The target is an N-acetylmuramoyl-L-alanine amidase domain-containing protein from Pseudomonadota: MSIPSSWMPNATIARVILHWTAGAHKATDFDRQHYHLLIEDDGKLIRGIPTIDLNSLPRARSGYAAHTLNCNTGSIGVSMCAMAGAIERPFKAGTQPLTKAQWDAASQAVAELCRRYTIPVGPRTVLSHAEVQANLGIQQRGKWDIAKLPFDPAFDTPRECGDRFRAEVIAKLGR

The starting design is an 80-residue minibinder: MKNDYKESEYKIILDIDGKKREAKIYDEGFGKTRRLSVYLDYEGYLISSEVKALSSDSKEKVKEKVKKAIEEAVKIIKKE

In silico complex, binder last:
Amino acid sequence: MSIPSSWMPNATIARVILHWTAGAHKATDFDRQHYHLLIEDDGKLIRGIPTIDLNSLPRARSGYAAHTLNCNTGSIGVSMCAMAGAIERPFKAGTQPLTKAQWDAASQAVAELCRRYTIPVGPRTVLSHAEVQANLGIQQRGKWDIAKLPFDPAFDTPRECGDRFRAEVIAKLGR
Amino acid sequence: MKNDYKESEYKIILDIDGKKREAKIYDEGFGKTRRLSVYLDYEGYLISSEVKALSSDSKEKVKEKVKKAIEEAVKIIKKE
């Protein structure tokens, strides 16, 4: 297991939400305040400053990771450090593109979280920020992480990227 | 804590490439930090950036941070 057990305290968690930081390939202290787990461009795991239990059901507590508007309670925030300067339409990945190494490390880490917290893998429980409005009915303000995979451009909608991620998490749980 | 954040939306005017251009900002604050979703239409490109700020940042400081992020995106567009 790649996530240290001390990073995964007892908590009641319903979801994992996948993000990108819209920042540099390395985690900053600012980034660490908003997510429970961050993944750098080479796949290295960085502990977020809020602990997962601060986002536990039934109600997030002071100091919780604020990563998804109106969807922080019961949600672990996992963010890939990437996509500074990206252009949404037409798409340009910028100088800090999401890497396959980050994506693969993220699905491995999310598999470990799903195992630890007994989270099923489905579109409402393991999803990207870009999928929250469509899948959960919670209004978001134009968030597009993860609607594109720079390393595999055939995947260019939130649903396609999310389905791929969920399939990869499921494959890693089978190991 | 059903809603433990503050949010607003507003517009700012930036001087980008010698022209005044409008940026739409969704400003989400949680405790000491703010995340700004910044949108600007630059020559047919939709620049959409997340800009990180402090709750204590002045309006002037926010504008500086937003302008810097937009200028970085413009540099990327211009390399094409």

The site is mostly loops. The binder's four strands meet the target around F30 and H34, A66 to L69, E88 and R89, and R141 to W144, while its helix lies near target G85 and I87. Every structure and binding outcome here is computed, not measured.

Each variant is made from the working design, the best so far, and compared with it. Substitutions, always in the binder, carry forward only where noted.

## Variant 1: R35K and A73E

Would R35K with A73E help or hurt the interaction?

Prediction: Hurt.

Binder R35, on strand 3, rests against target F30, H34 and H67 and hydrogen-bonds to the backbone of A66 and H67. The binder's helical A73 grazes target G85 and I87. Lysine offers fewer hydrogen bonds than arginine, and glutamate brings charge to a nonpolar patch. Either could be responsible, and the variant has no reliable pose to inspect.

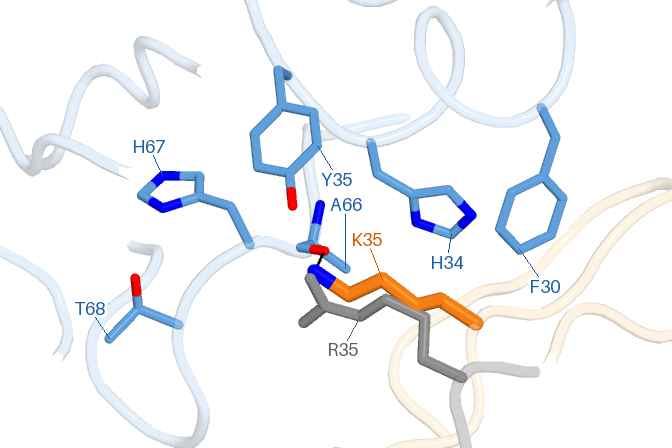
R35K near target F30, H34, A66 and H67, with the old side chain gray, the new one orange and target residues blue. Throughout, dashed lines are the polar contacts of just the one model drawn; a bond that most other predictions lack is treated as absent in the text.

## Variant 2: F30L and E80D

Do F30L and E80D leave the target bound more firmly?

Prediction: No, about as firmly.

On strand 2, binder L30 keeps the phenylalanine's contact with target A66 and adds H34. At the binder's tip, D80 preserves the salt bridge to target K92. Both substitutions conserve their chemistry, which may explain the tie.

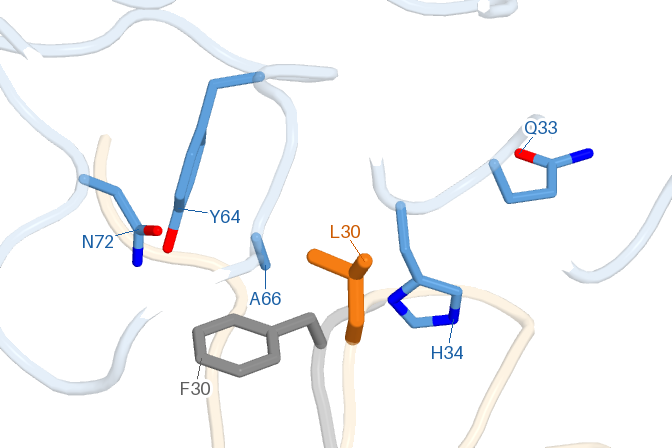
F30L beside target H34 and A66.

## Variant 3: E50K and A73I

How does affinity change with E50K and A73I?

Prediction: It falls.

Binder E50, on strand 4, sits at the edge of contact with target T21, A22 and K143. A lysine there might repel K143, while a branched isoleucine at binder position 73 might crowd target G85 and I87. The modelled pose is uncertain, and neither substitution can be singled out.

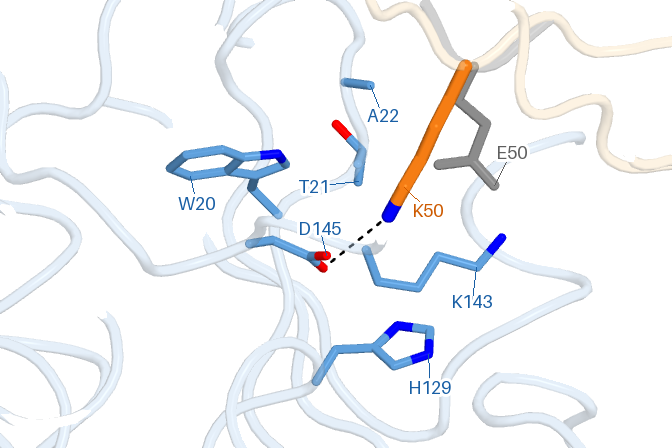
E50K near target T21, A22 and K143.

## Variant 4: Y26V

Would Y26V help or hurt binding?

Prediction: Neither, really.

The binder's Y26, on strand 2, leans against target R141. The tie suggests that this ring is dispensable, though the valine's own contacts cannot be placed with confidence.

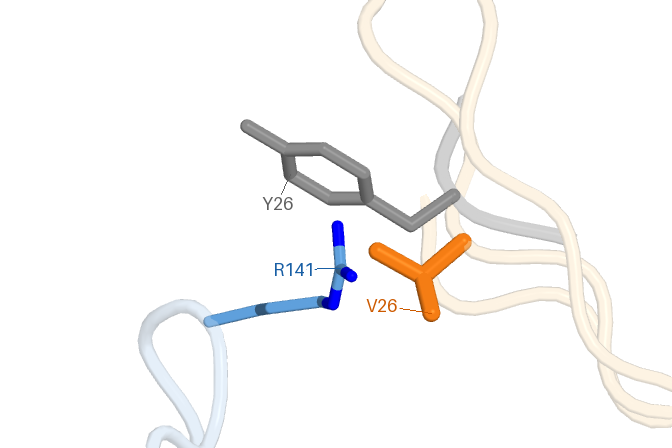
Y26V beside target R141.

## Variant 5: A73M

Is the target held more firmly with A73M?

Prediction: No, just about the same.

Methionine settles against target G85 and I87, which the alanine only brushed. Binder E50 gains a salt bridge to target K143, but binder R35 and I76 lose their respective contacts with target H34 and G94. The gains and losses may cancel.

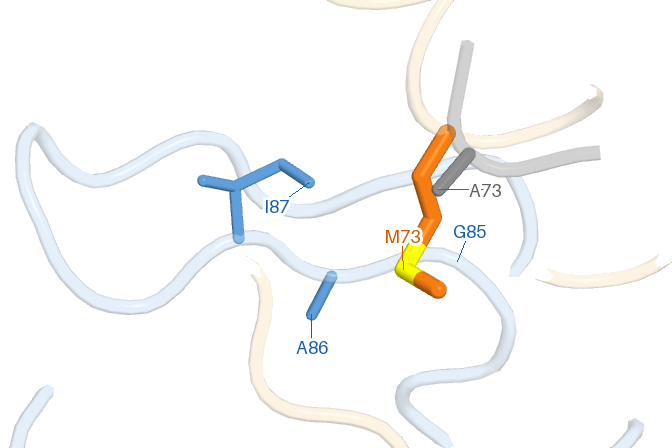
A73M alongside target G85, A86 and I87.

## Variant 6: L46Y

What does L46Y do to affinity?

Prediction: Affinity drops.

Binder L46, on strand 4, lies against target R89, and their backbones share a hydrogen bond. Tyrosine might disturb that pairing, but without a dependable pose the cause stays open.

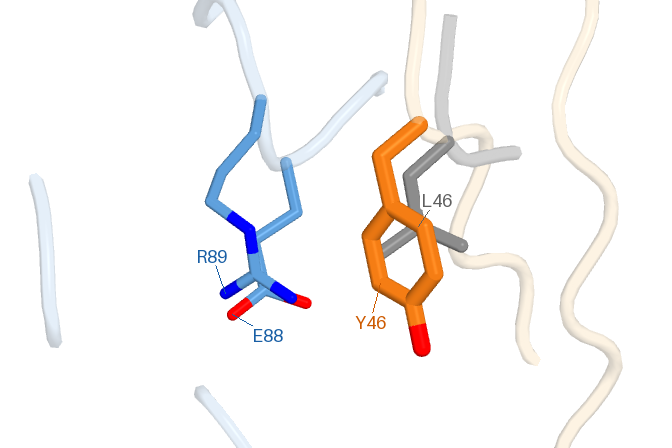
L46Y next to target E88 and R89.

## Variant 7: I76Y

Does I76Y help the interaction or hurt it?

Prediction: Neither.

On the binder's helix, isoleucine touches target G85 and G94. Tyrosine keeps G94 and trades G85 for K92, apparently an even exchange. The bridge from binder E50 to target K143 appears here too.

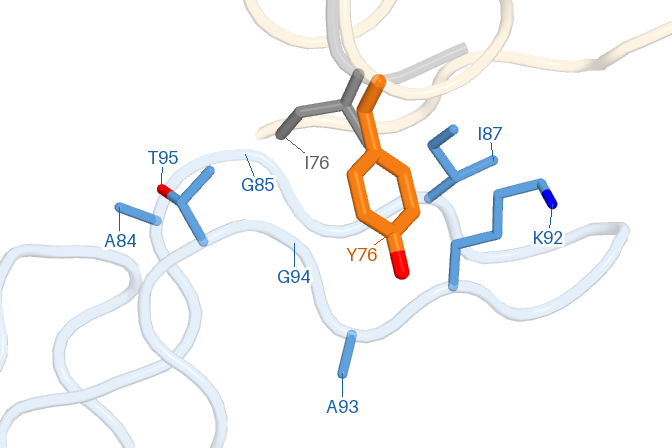
I76Y among target G85, K92 and G94.

## Variant 8: T33L

Does T33L give a firmer hold on the target?

Prediction: No, much the same hold.

Binder T33, on strand 3, contacts target F30 and hydrogen-bonds to H34. Leucine cannot make that bond, but keeps F30 and reaches Q33. Binder E50 again bridges to target K143, while binder R35 loses some packing. The threonine hydroxyl seems replaceable.

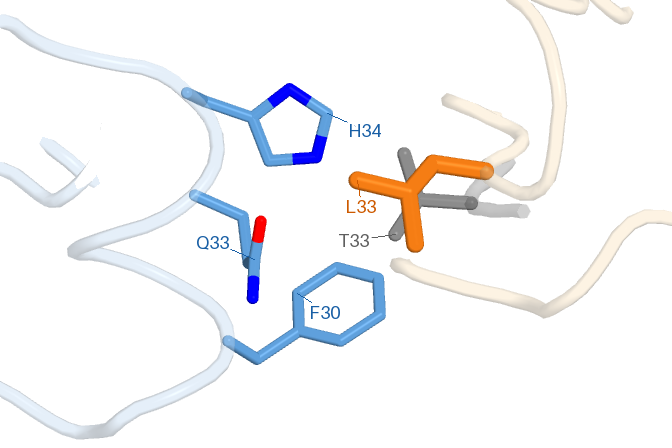
T33L with target F30, Q33 and H34.

## Variant 9: L46V

How does affinity respond to L46V?

Prediction: It holds steady.

Valine is smaller than leucine and suits a strand. It could preserve the backbone bond to target R89, which needs no particular side chain, although the pose is too uncertain to confirm this.

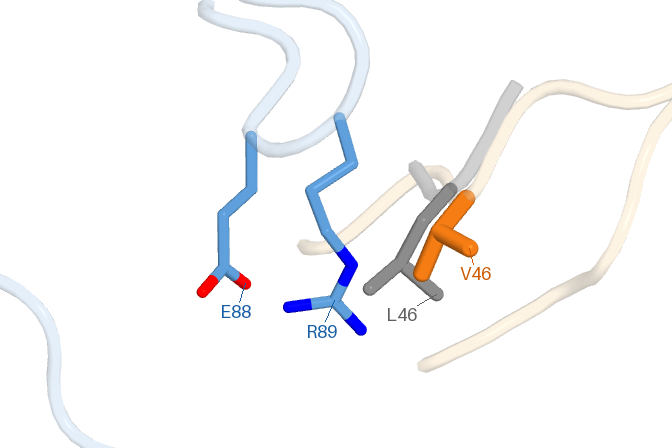
L46V next to target E88 and R89.

## Variant 10: E72F

Would E72F help or hurt?

Prediction: Help.

The glutamate on the binder's helix has no lasting contact with the target. Phenylalanine lies against target A84 and G85, whose minimal side chains leave room for a ring, and that added nonpolar contact probably explains the gain. Binder I76 loses target G94. Binder E50 bridges to target K143, but it also did so in variants that tied. E72F joins the working design.

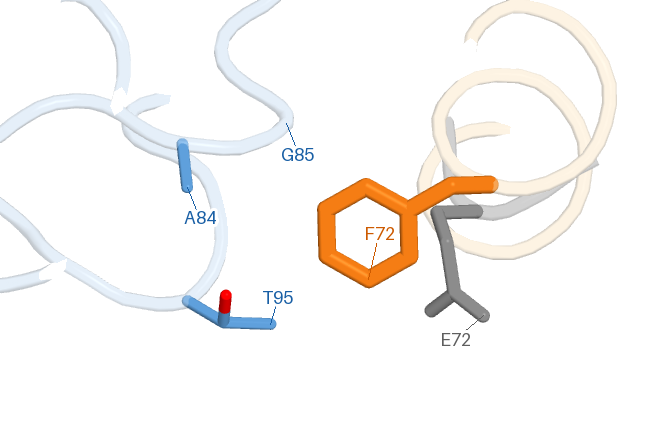
E72F near target A84, G85 and T95.

## Variant 11: I76Q and I77Y

Do I76Q and I77Y bind the target more firmly than the working design does?

Prediction: No, far less firmly.

These helix isoleucines cover target G85 and I87, respectively. Glutamine is polar and tyrosine bulkier, so together they may spoil a close nonpolar fit. No trustworthy pose emerges, and the loss cannot be divided between them.

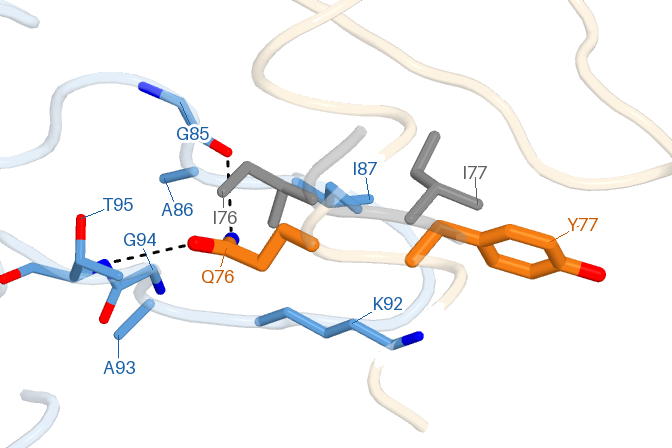
I76Q and I77Y near target G85, I87 and G94.

## Variant 12: Y5E and E7Y

What happens to affinity with Y5E and E7Y?

Prediction: It rises sharply.

On strand 1, binder Y5 touches target L69 and binder E7 forms a salt bridge with target R141. After the swap, E5 still touches L69 and hydrogen-bonds to target Y64, N72 and the N70 backbone. Y7 lies against both L69 and R141, hydrogen-bonding to the latter. Binder F30 also reaches L69.

The carboxylate seems to find a cluster of hydrogen-bond donors while the ring spans two target loops. The credit belongs to the pair, and both carry forward.

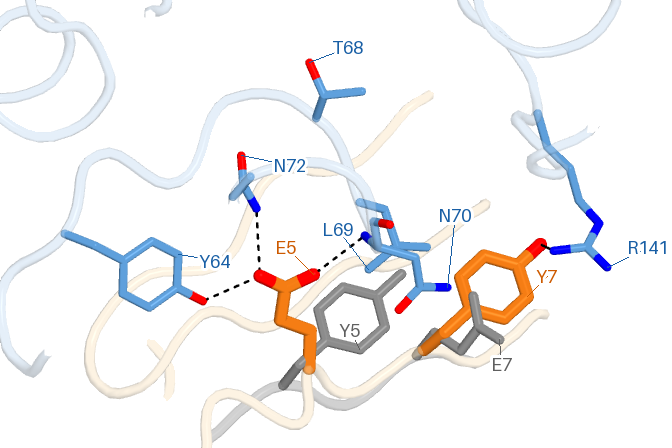
Y5E and E7Y with target Y64, L69, N70, N72 and R141, the old binder laid onto the new pose.

## Variant 13: Y39K

Is Y39K a help or a hindrance to binding?

Prediction: A help.

Binder Y39, on strand 3, now simply rests on target G142. Lysine keeps that contact, hydrogen-bonds to the G142 backbone and forms a salt bridge with target E88. Its flexible, positive side chain seems well suited to linking these loops. Nearby, binder S48 exchanges its side-chain hydrogen bond to target W144 for one involving backbone. Y39K enters the working design.

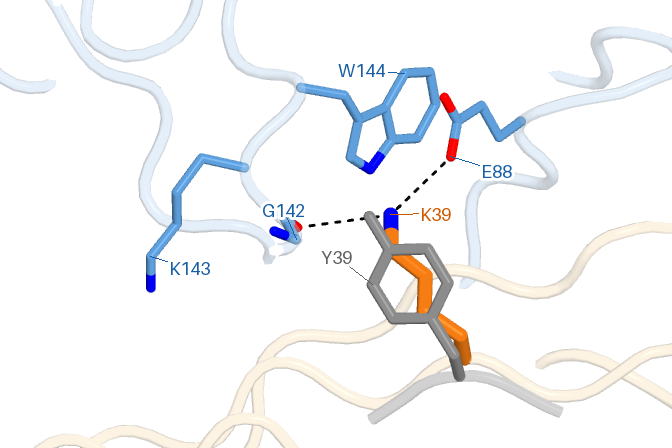
Y39K with target E88, G142 and W144.

## Variant 14: K39N and K52E

Is binding firmer with K39N and K52E?

Prediction: No, it is weaker.

Short, neutral N39 loses the lysine's hold on target E88 and G142. On strand 4, binder E52 keeps touching target F30 but gives up the salt bridge to D31 and the hydrogen bond to the T21 backbone. Each substitution removes a positive charge from an acidic partner, so both may contribute.

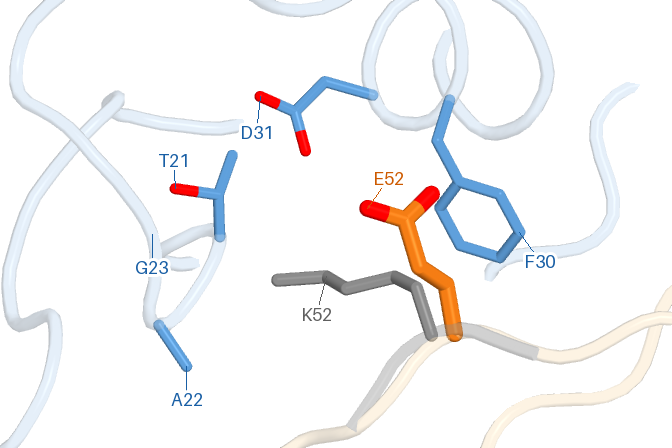
K52E near target T21, F30 and D31.

## Variant 15: S48T

Which way does S48T move affinity?

Prediction: Down.

Binder S48, on strand 4, fits against target E88 and W144, hydrogen-bonding to both. Threonine keeps the bond to E88 but loses the backbone bond with W144, and binder K39 loses target E88 and G142. One extra methyl group appears enough to crowd this junction.

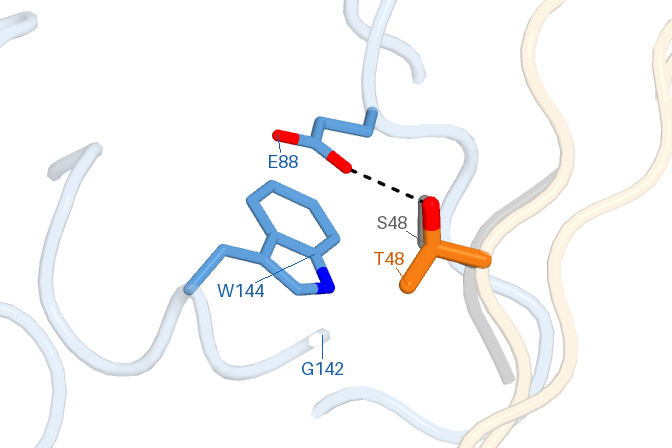
S48T among target E88, G142 and W144.

## Variant 16: I47Y and S48I

Would I47Y with S48I help or hurt the interaction?

Prediction: Hurt, and by a lot.

Binder position 47 only skims the target near I87 with either side chain. Binder I48 contacts target G142 and W144 but has no hydroxyl for E88, and binder K39 again loses its salt bridge and hydrogen bond. This fits the idea of crowding at position 48, though I47Y may share the blame.

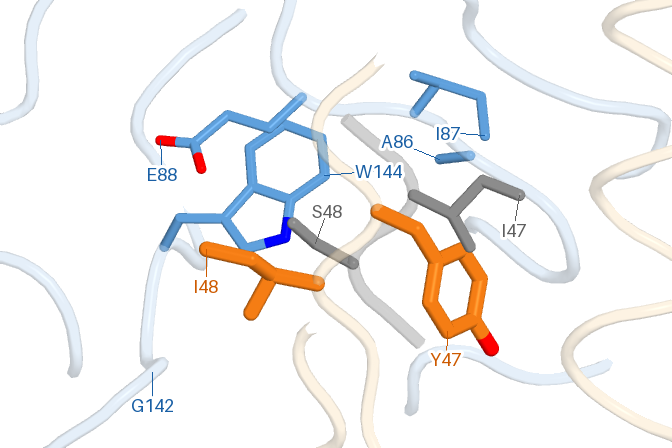
I47Y and S48I near target I87, E88, G142 and W144.

## Variant 17: L46F

Does L46F tighten the hold on the target?

Prediction: No, it stays about as firm.

Like leucine, phenylalanine lies against target E88 and R89 and keeps the backbone hydrogen bonds to both. Size alone therefore seems a poor explanation for the earlier L46Y result. The tyrosine hydroxyl may matter, but that variant came from a different working design.

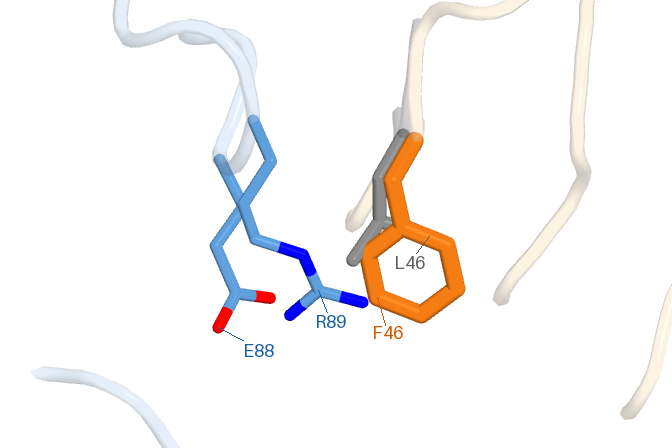
L46F next to target E88 and R89.

## What this target wants

The best design carries Y5E, E7Y, Y39K and E72F. It is predicted to bind far better than the start, with a confidently modelled interface.

Its sequence is: MKNDEKYSEYKIILDIDGKKREAKIYDEGFGKTRRLSVKLDYEGYLISSEVKALSSDSKEKVKEKVKKAIEFAVKIIKKE

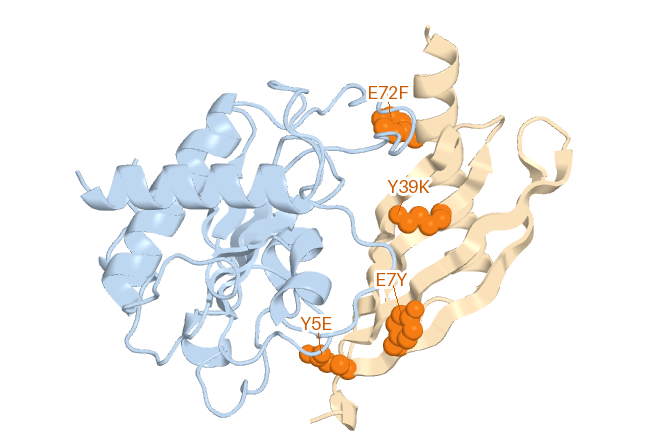
The final complex, with the target pale blue, the binder pale orange and side chains that differ from the start as orange spheres.

The predictions favor a binder that links the target's loops. On strand 1, that means glutamate at position 5 for target Y64, N70 and N72, paired with tyrosine at 7 across target L69 and R141. They favor lysine at binder position 39 and a small serine at 48, both engaging target E88, and an aromatic ring at 72 over target A84 and G85.

Binder position 46 pairs with the target backbone and accepts leucine, valine or phenylalanine. Binder R35, E50, K52 and I77 look worth keeping, though each was changed only alongside another residue. Positions 26, 33, 73 and 76 each tolerate a substitution without gaining from it.

The predictions argue against enlarging binder S48, placing tyrosine at 46, removing the positive charges facing target E88 and D31 together, or replacing both helix isoleucines with glutamine and tyrosine. Added contacts alone are not enough, since a side chain that touches more of the target can displace a useful neighbor.